Engineer: The site on our target, ubiquitin-related modifier 1 from leotiomyceta, has hydrophobic strand residues bordered by charged ones. How does an 88-residue minibinder cover the first kind while accommodating the second?

The target sequence is: MSLTIPITVDFSGGLEMLFSNKRRHSLSIPALFTEEKDGKGEGEGEGEEEDKGKPVTIAFLVDYLCKNFMKDPRSDLFVLDGHIRPGILVLINEADWELEGEETYEIQAGDNILFVSTLHGG

The starting binder is: SELEEVRRVVRSQREKEELYLEAIAQTRREIANAEGEDRAELIETLRKILKGFKKLIDIYWDFLDDYESGGGRRALERHRAAMRRFAQ

Co-folded model of the target and the binder:
């Protein structure tokens, strides 16, 4: 059930302060995720086999980091309205995420994801 | 003093990272306005810049780990040597 993939997540430029002052995180994250739909609660026993979950993406990772690893309440230094805050550089294996699909990039086992804040005032 | 040398390393790192970030931003703007073979060349240029940026960070983090583990002046010497090789 819980297929996981190993990745490395690195923070620089002050972002590491939000994540226990740790620059490099070796993580095992879910390989798939399922979006929650309606909050009605019943009838959601989706026996449908086509809903095995979606491959995890940068969008999933960002939310996952905020929910599971961010110990600082100032999440708006990292995400804004569910998206990486403008001014943060994201590298996927030394490649600019803007060339790799940004939030939609499907994370692969062994990936290194680096988040760098470009805001140096604080 | 040794502490002053560490402060210089930190400041120099910050300055170099800022230069890389500006070069990255400029190259991204050029890619957005380019087509065909010109665009492909700019994308390759960006890859080289990003590779250098990542290495600059890796060298610095190696220094921080070295120094925090008690490397003292030898950590500073190793960092200086690594930066000389990086500048090649």
């Amino acid at each position: 059930m819980s297929l996981t993939i190993p990745i490395t997540v690195d923070f620089s430029g002050g972002l590491e302060m939000l994540f226990s002052n740790k620059r490099r995180h070796s993580l095992s994250i879910p390989a798939l995720f399922t979006e929650e739909k309606d909050g009605k609660g019943e009838g959601e026993g989706e026996g449908e086999e086509e809903d095995k979950g979606k491959p995890v993406t940068i969008a999933f990772l960002v939310d996952y980091l905020c929910k599971n690893f961010m110990k600082d309440p100032r999440s708006d230094l990292f995400v804004l309205d569910g998206h990486i805050r403008p001014g943060i550089l994201v590298l996927i294996n030394e490649a600019d995420w803007e060339l790799e699909g940004e939030e939609t990039y499907e994370i692969q086992a062994g990936d290194n994801i680096l988040f760098v804040s470009t805001l140096h005032g604080g | 003093s040794e502490l002053e040398e560490v402060r210089r390393v930190v400041r120099s790192q910050r300055e170099k990272e800022e230069l890389y970030l500006e070069a990255i931003a400029q190259t991204r703007r050029e890619i957005a306005n380019a087509e065909g073979e010109d665009r492909a060349e700019l994308i390759e240029t960006l890859r080289k810049i990003l590779k250098g940026f990542k290495k600059l960070i890796d060298i610095y983090w190696d220094f921080l780990d070295d120094y925090e583990s008690g490397g003292g002046r030898r950590a500073l010497e190793r960092h200086r040597a690594a930066m000389r090789r990086f500048a090649q």

Analyst: The structures and binding effects here are model predictions, so experiments might show something different. At the start, the binder's I24, L50 and F53 cover a patch formed by target L89, L91 and V116. At the edges, binder R28 forms salt bridges with target D96 and E98, and binder D65 with target R23. Each mutant is compared with the parent sequence, meaning the best design so far.

Engineer: Should I expect R14Q to boost binding?

Analyst: No, expect no change. Neither arginine nor glutamine holds a steady target contact from this spot in helix 1. Binder W61 picks up a contact with target S12, but the substitution is not kept.

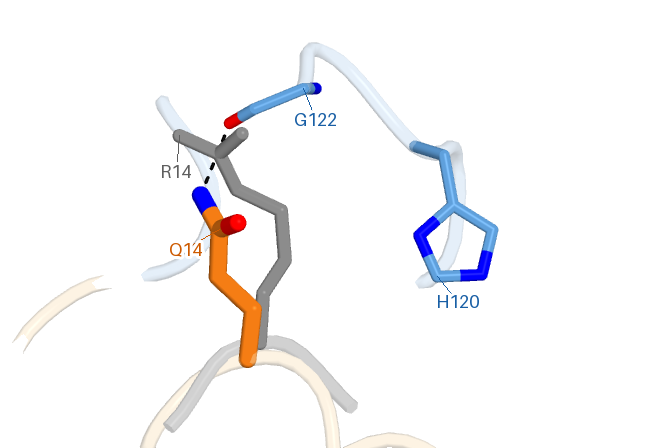
R14Q near target H120 and G122, with the old side chain gray, the new one orange and target residues blue. Throughout, dashed lines are the polar contacts of just the one model drawn; only those that persist from model to model count as bonds in the text.

Engineer: What does D65N do to affinity for the target?

Analyst: It is predicted to leave it alone. The neutral amide gives up the salt bridge from helix 2 to target R23, which suggests that this particular pair contributes little. The parent sequence stays.

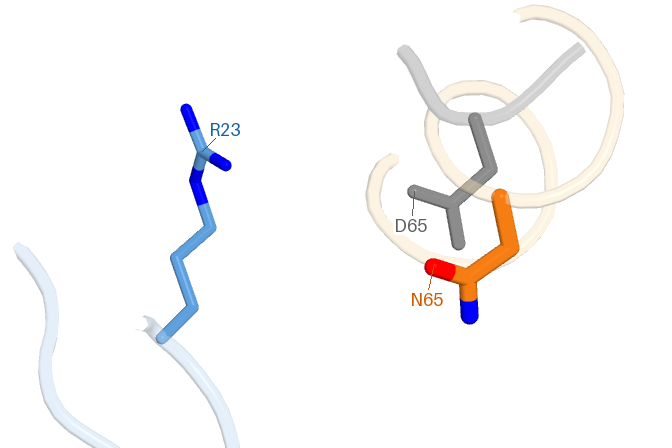
D65N beside target R23.

Engineer: True or false: with E18T, the binder no longer binds as well as the parent sequence.

Analyst: False; it is predicted to bind about as well. Binder E18, in helix 1, rests against target H120, and the shorter threonine loses that apparently dispensable contact. E18 stays.

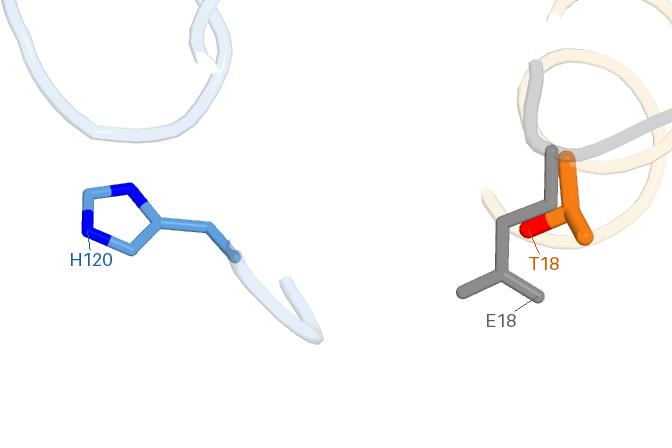
E18T beside target H120.

Engineer: Judge the I57V mutant: does binding drop?

Analyst: Yes, predicted binding drops, so I57 stays. In helix 2, it only grazes target L114. Valine is one carbon smaller and may fill the space less well, but the mutant cannot be placed reliably on the target, so that explanation is tentative.

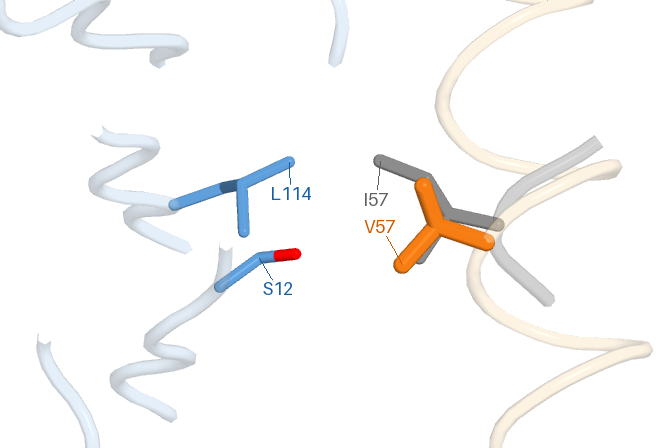
I57V with target S12 and L114.

Engineer: Does K54Y leave affinity intact?

Analyst: No, modelled affinity drops. Binder K54, in helix 2, lies against target E94 and near the like charge of target R24. Tyrosine removes that repulsion, hydrogen bonds to target D10 and N112, and contacts target E94, N112 and L114. These contacts look favorable and do not explain the decline. K54 stays.

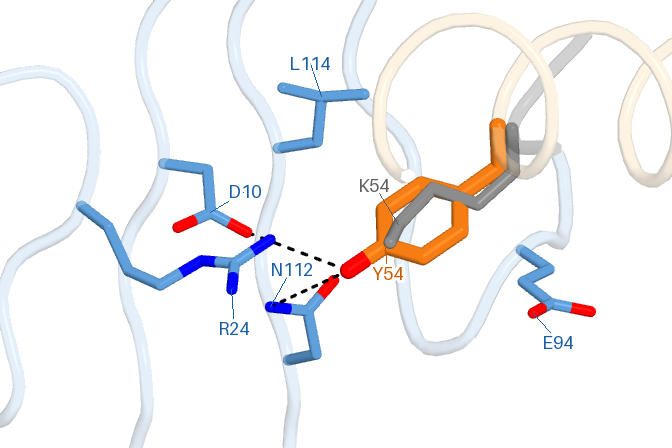
K54Y among target D10, R24, E94, N112 and L114.

Engineer: Should I expect a boost from R14K?

Analyst: No, expect much the same binding. Lysine keeps the charge that glutamine removes, yet it too finds no lasting partner on the target. The position seems tolerant, and R14 remains.

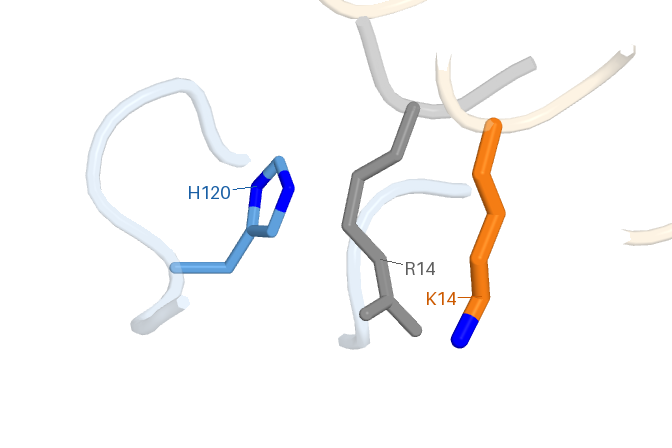
R14K near target H120.

Engineer: What does W61F do to affinity?

Analyst: It raises predicted affinity. The helix 2 tryptophan lies against target D10, F11 and R23, and phenylalanine keeps D10 and R23. Meanwhile binder D58 comes near the like charge of target D10, and binder D65 loses its salt bridge. The contacts do not account for the gain, though a smaller ring may fit more easily. W61F is carried forward.

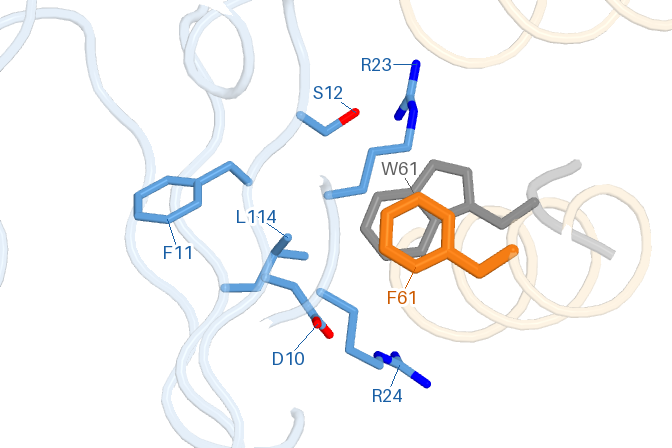
W61F with target D10, F11, S12, R23, R24 and L114.

Engineer: True or false: R14Q weakens binding in this new parent sequence.

Analyst: False; it is expected to bind just as well. Again neither side chain engages the target steadily, and the substitution is left out.

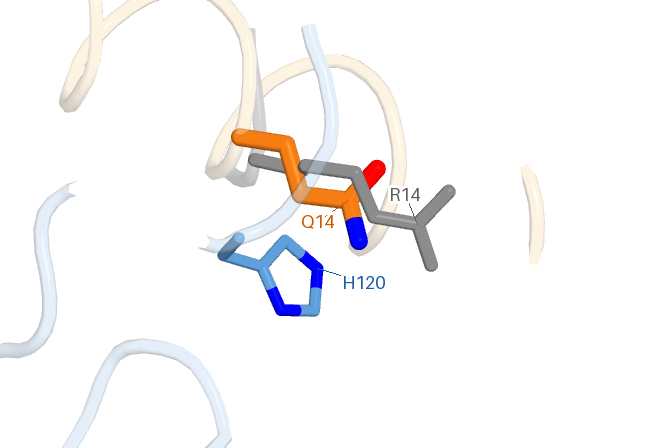
R14Q near target H120.

Engineer: Judge the F61P mutant: does binding drop?

Analyst: Yes, predicted binding drops sharply. Proline loses the ring's contacts with target D10 and R23 and, lacking a backbone NH, probably distorts helix 2. The interface shifts: binder E17 and Y60 engage target R23, binder F53 moves from target L89 to L114, and binder L21 leaves target T118. F61 stays.

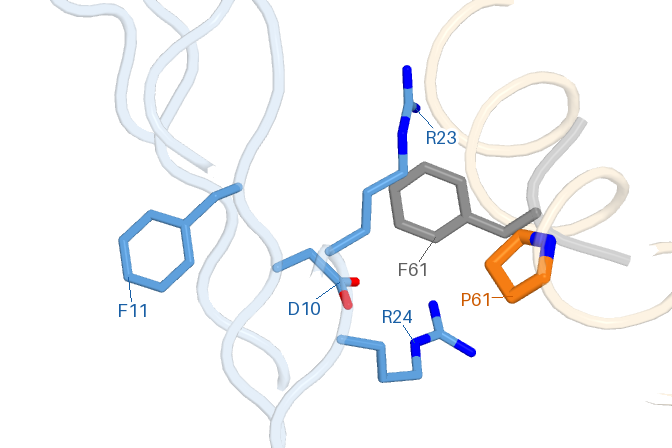
F61P with target D10, F11, R23 and R24.

Engineer: Does F61Q leave affinity intact?

Analyst: No, computed affinity drops. Glutamine touches target R24 instead of D10 and R23. Binder E17 gains a salt bridge to target R23, while binder L21 loses target T118. Since glutamine suits a helix, the inference is that this position also benefits from an aromatic ring, preferably a compact one. F61 stays.

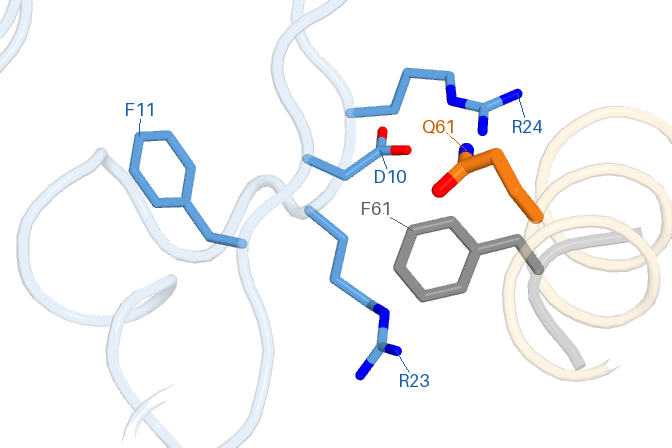
F61Q with target D10, F11, R23 and R24.

Engineer: Should I expect L50M to boost binding?

Analyst: Yes, a large boost is predicted. From helix 2, leucine contacts target L91 and D96, and methionine keeps both while reaching target L89. Binder I43, L46 and R47 also settle against target L99. The flexible, unbranched side chain may let this stretch of helix seat better. L50M joins W61F in the parent sequence.

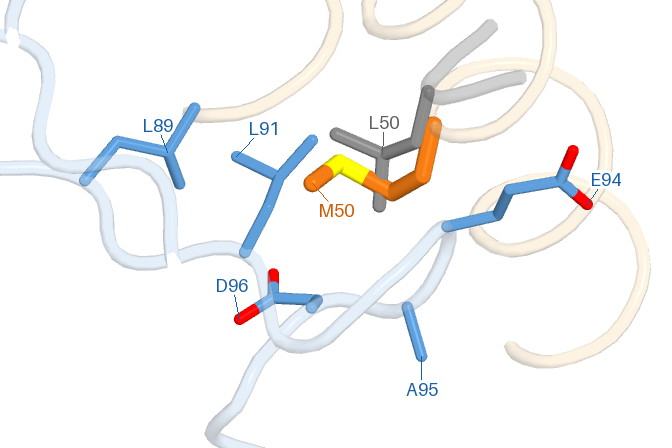
L50M with target L89, L91, E94, A95 and D96.

Engineer: What does L64Y do to affinity?

Analyst: It greatly reduces predicted affinity. Either residue lies against target R23 from helix 2. In the current parent sequence, however, binder D65 and E68 both form salt bridges with that arginine, and the mutant loses both. The bulkier ring may push it away from those acids. L64 stays.

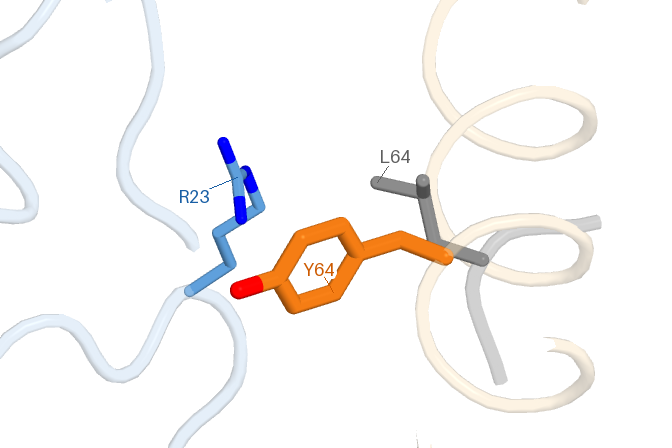
L64Y beside target R23.

Engineer: True or false: with L46I, the binder no longer binds as well.

Analyst: False; modelled binding is about the same. Binder L46, in helix 2, sits against target D96 and L99, which isoleucine only brushes. Looser contact seems tolerable here, but L46 is retained.

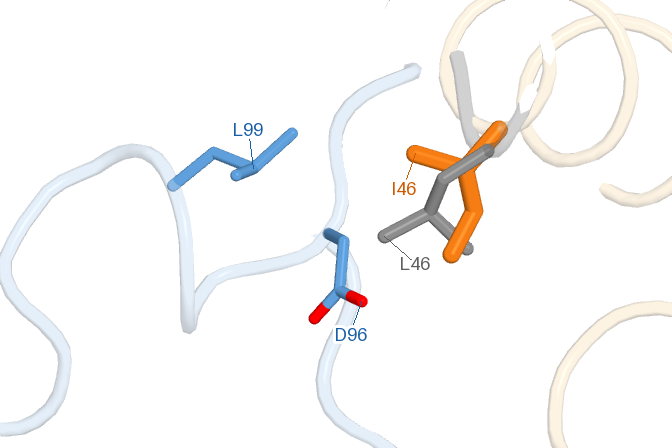
L46I with target D96 and L99.

Engineer: Judge the E17L mutant: does binding drop?

Analyst: Yes, the prediction is a steep drop. Binder E17, in helix 1, has only a glancing contact with target S12, and leucine has no stable one. So small a difference does not explain the loss. E17 stays.

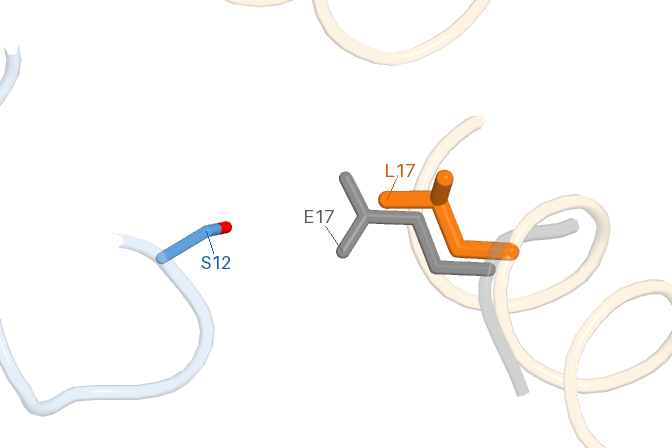
E17L near target S12.

Engineer: Does E68R leave affinity intact?

Analyst: No, predicted affinity falls a long way. The helix 2 glutamate forms a salt bridge with target R23, whereas arginine puts a positive charge beside it. Turning attraction into repulsion is the likely cause, and E68 stays.

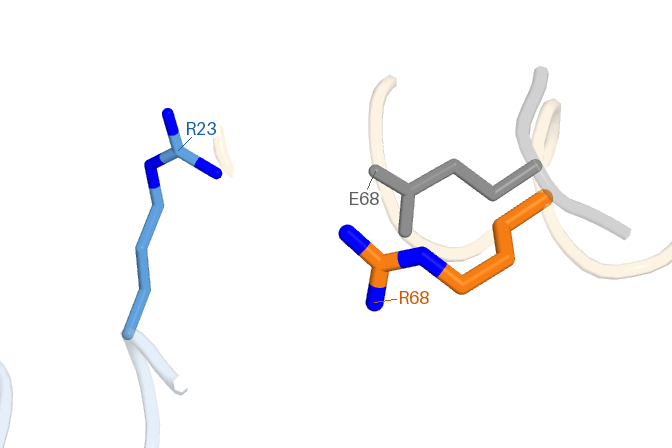
E68R beside target R23.

Engineer: Should I expect L21F to boost binding?

Analyst: Yes, a boost is expected. Leucine in helix 1 touches only target T118, while phenylalanine spans target L89, V116, S117 and T118, probably covering the hydrophobic patch more fully. Binder M50 gives up target L89, and binder D58 no longer sits close to target D10. L21F is carried forward.

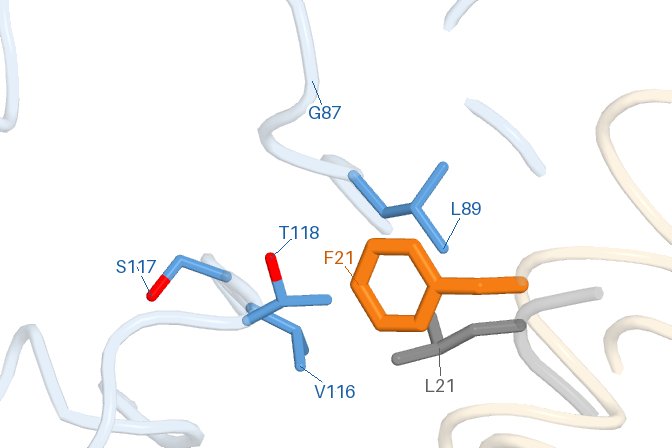
L21F with target G87, L89, V116, S117 and T118.

Engineer: What does M50H do to affinity?

Analyst: It cuts computed affinity severely. Histidine still touches target L91 and D96, but binder R28, I43 and L46 lose their packing against target E98, L99 and D96, respectively. Binder D58 also returns near target D10. A rigid, polar ring may seat the helix less well than a flexible, nonpolar chain. M50 stays.

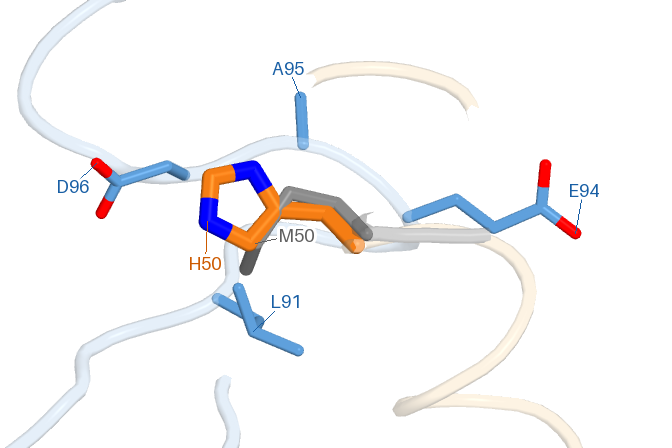
M50H with target L91, E94, A95 and D96.

Engineer: Which design comes out best overall?

Analyst: L21F+L50M+W61F, which is predicted to bind far better than the start and has a confidently modelled interface.

Its sequence is: SELEEVRRVVRSQREKEELYFEAIAQTRREIANAEGEDRAELIETLRKIMKGFKKLIDIYFDFLDDYESGGGRRALERHRAAMRRFAQ

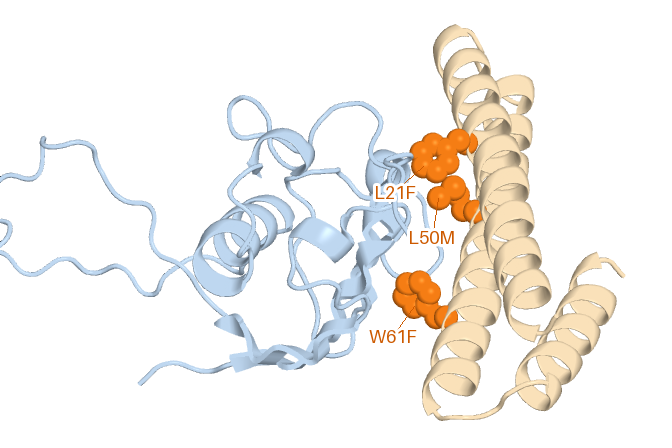
The whole final complex, with the target pale blue, the binder pale orange and the side chains of L21F+L50M+W61F as orange spheres.

Engineer: So what does this target want from a binder?

Analyst: The predictions favor nonpolar cover over target L89, L91, L114 and V116. On the binder, that means phenylalanine at 21, flexible methionine at 50 and isoleucine rather than valine at 57, alongside I24 and F53, which are not varied here. Binder I43, L46 and R47 extend the cover to target L99.

At the edges, the favored design matches charges. Binder R28 pairs with target D96 and E98, and binder R47 with target E100. Around target R23, the predictions favor a compact aromatic ring at binder position 61, leucine at 64 and an acid at 68. Binder positions 14, 18, 46 and 65 tolerate the substitutions tried.

The predictions argue against proline or glutamine at binder position 61, histidine at 50, tyrosine at 64 and a positive charge at 68. They also disfavor K54Y and E17L, a reminder that extra contacts need not help and that a residue making little contact may still matter.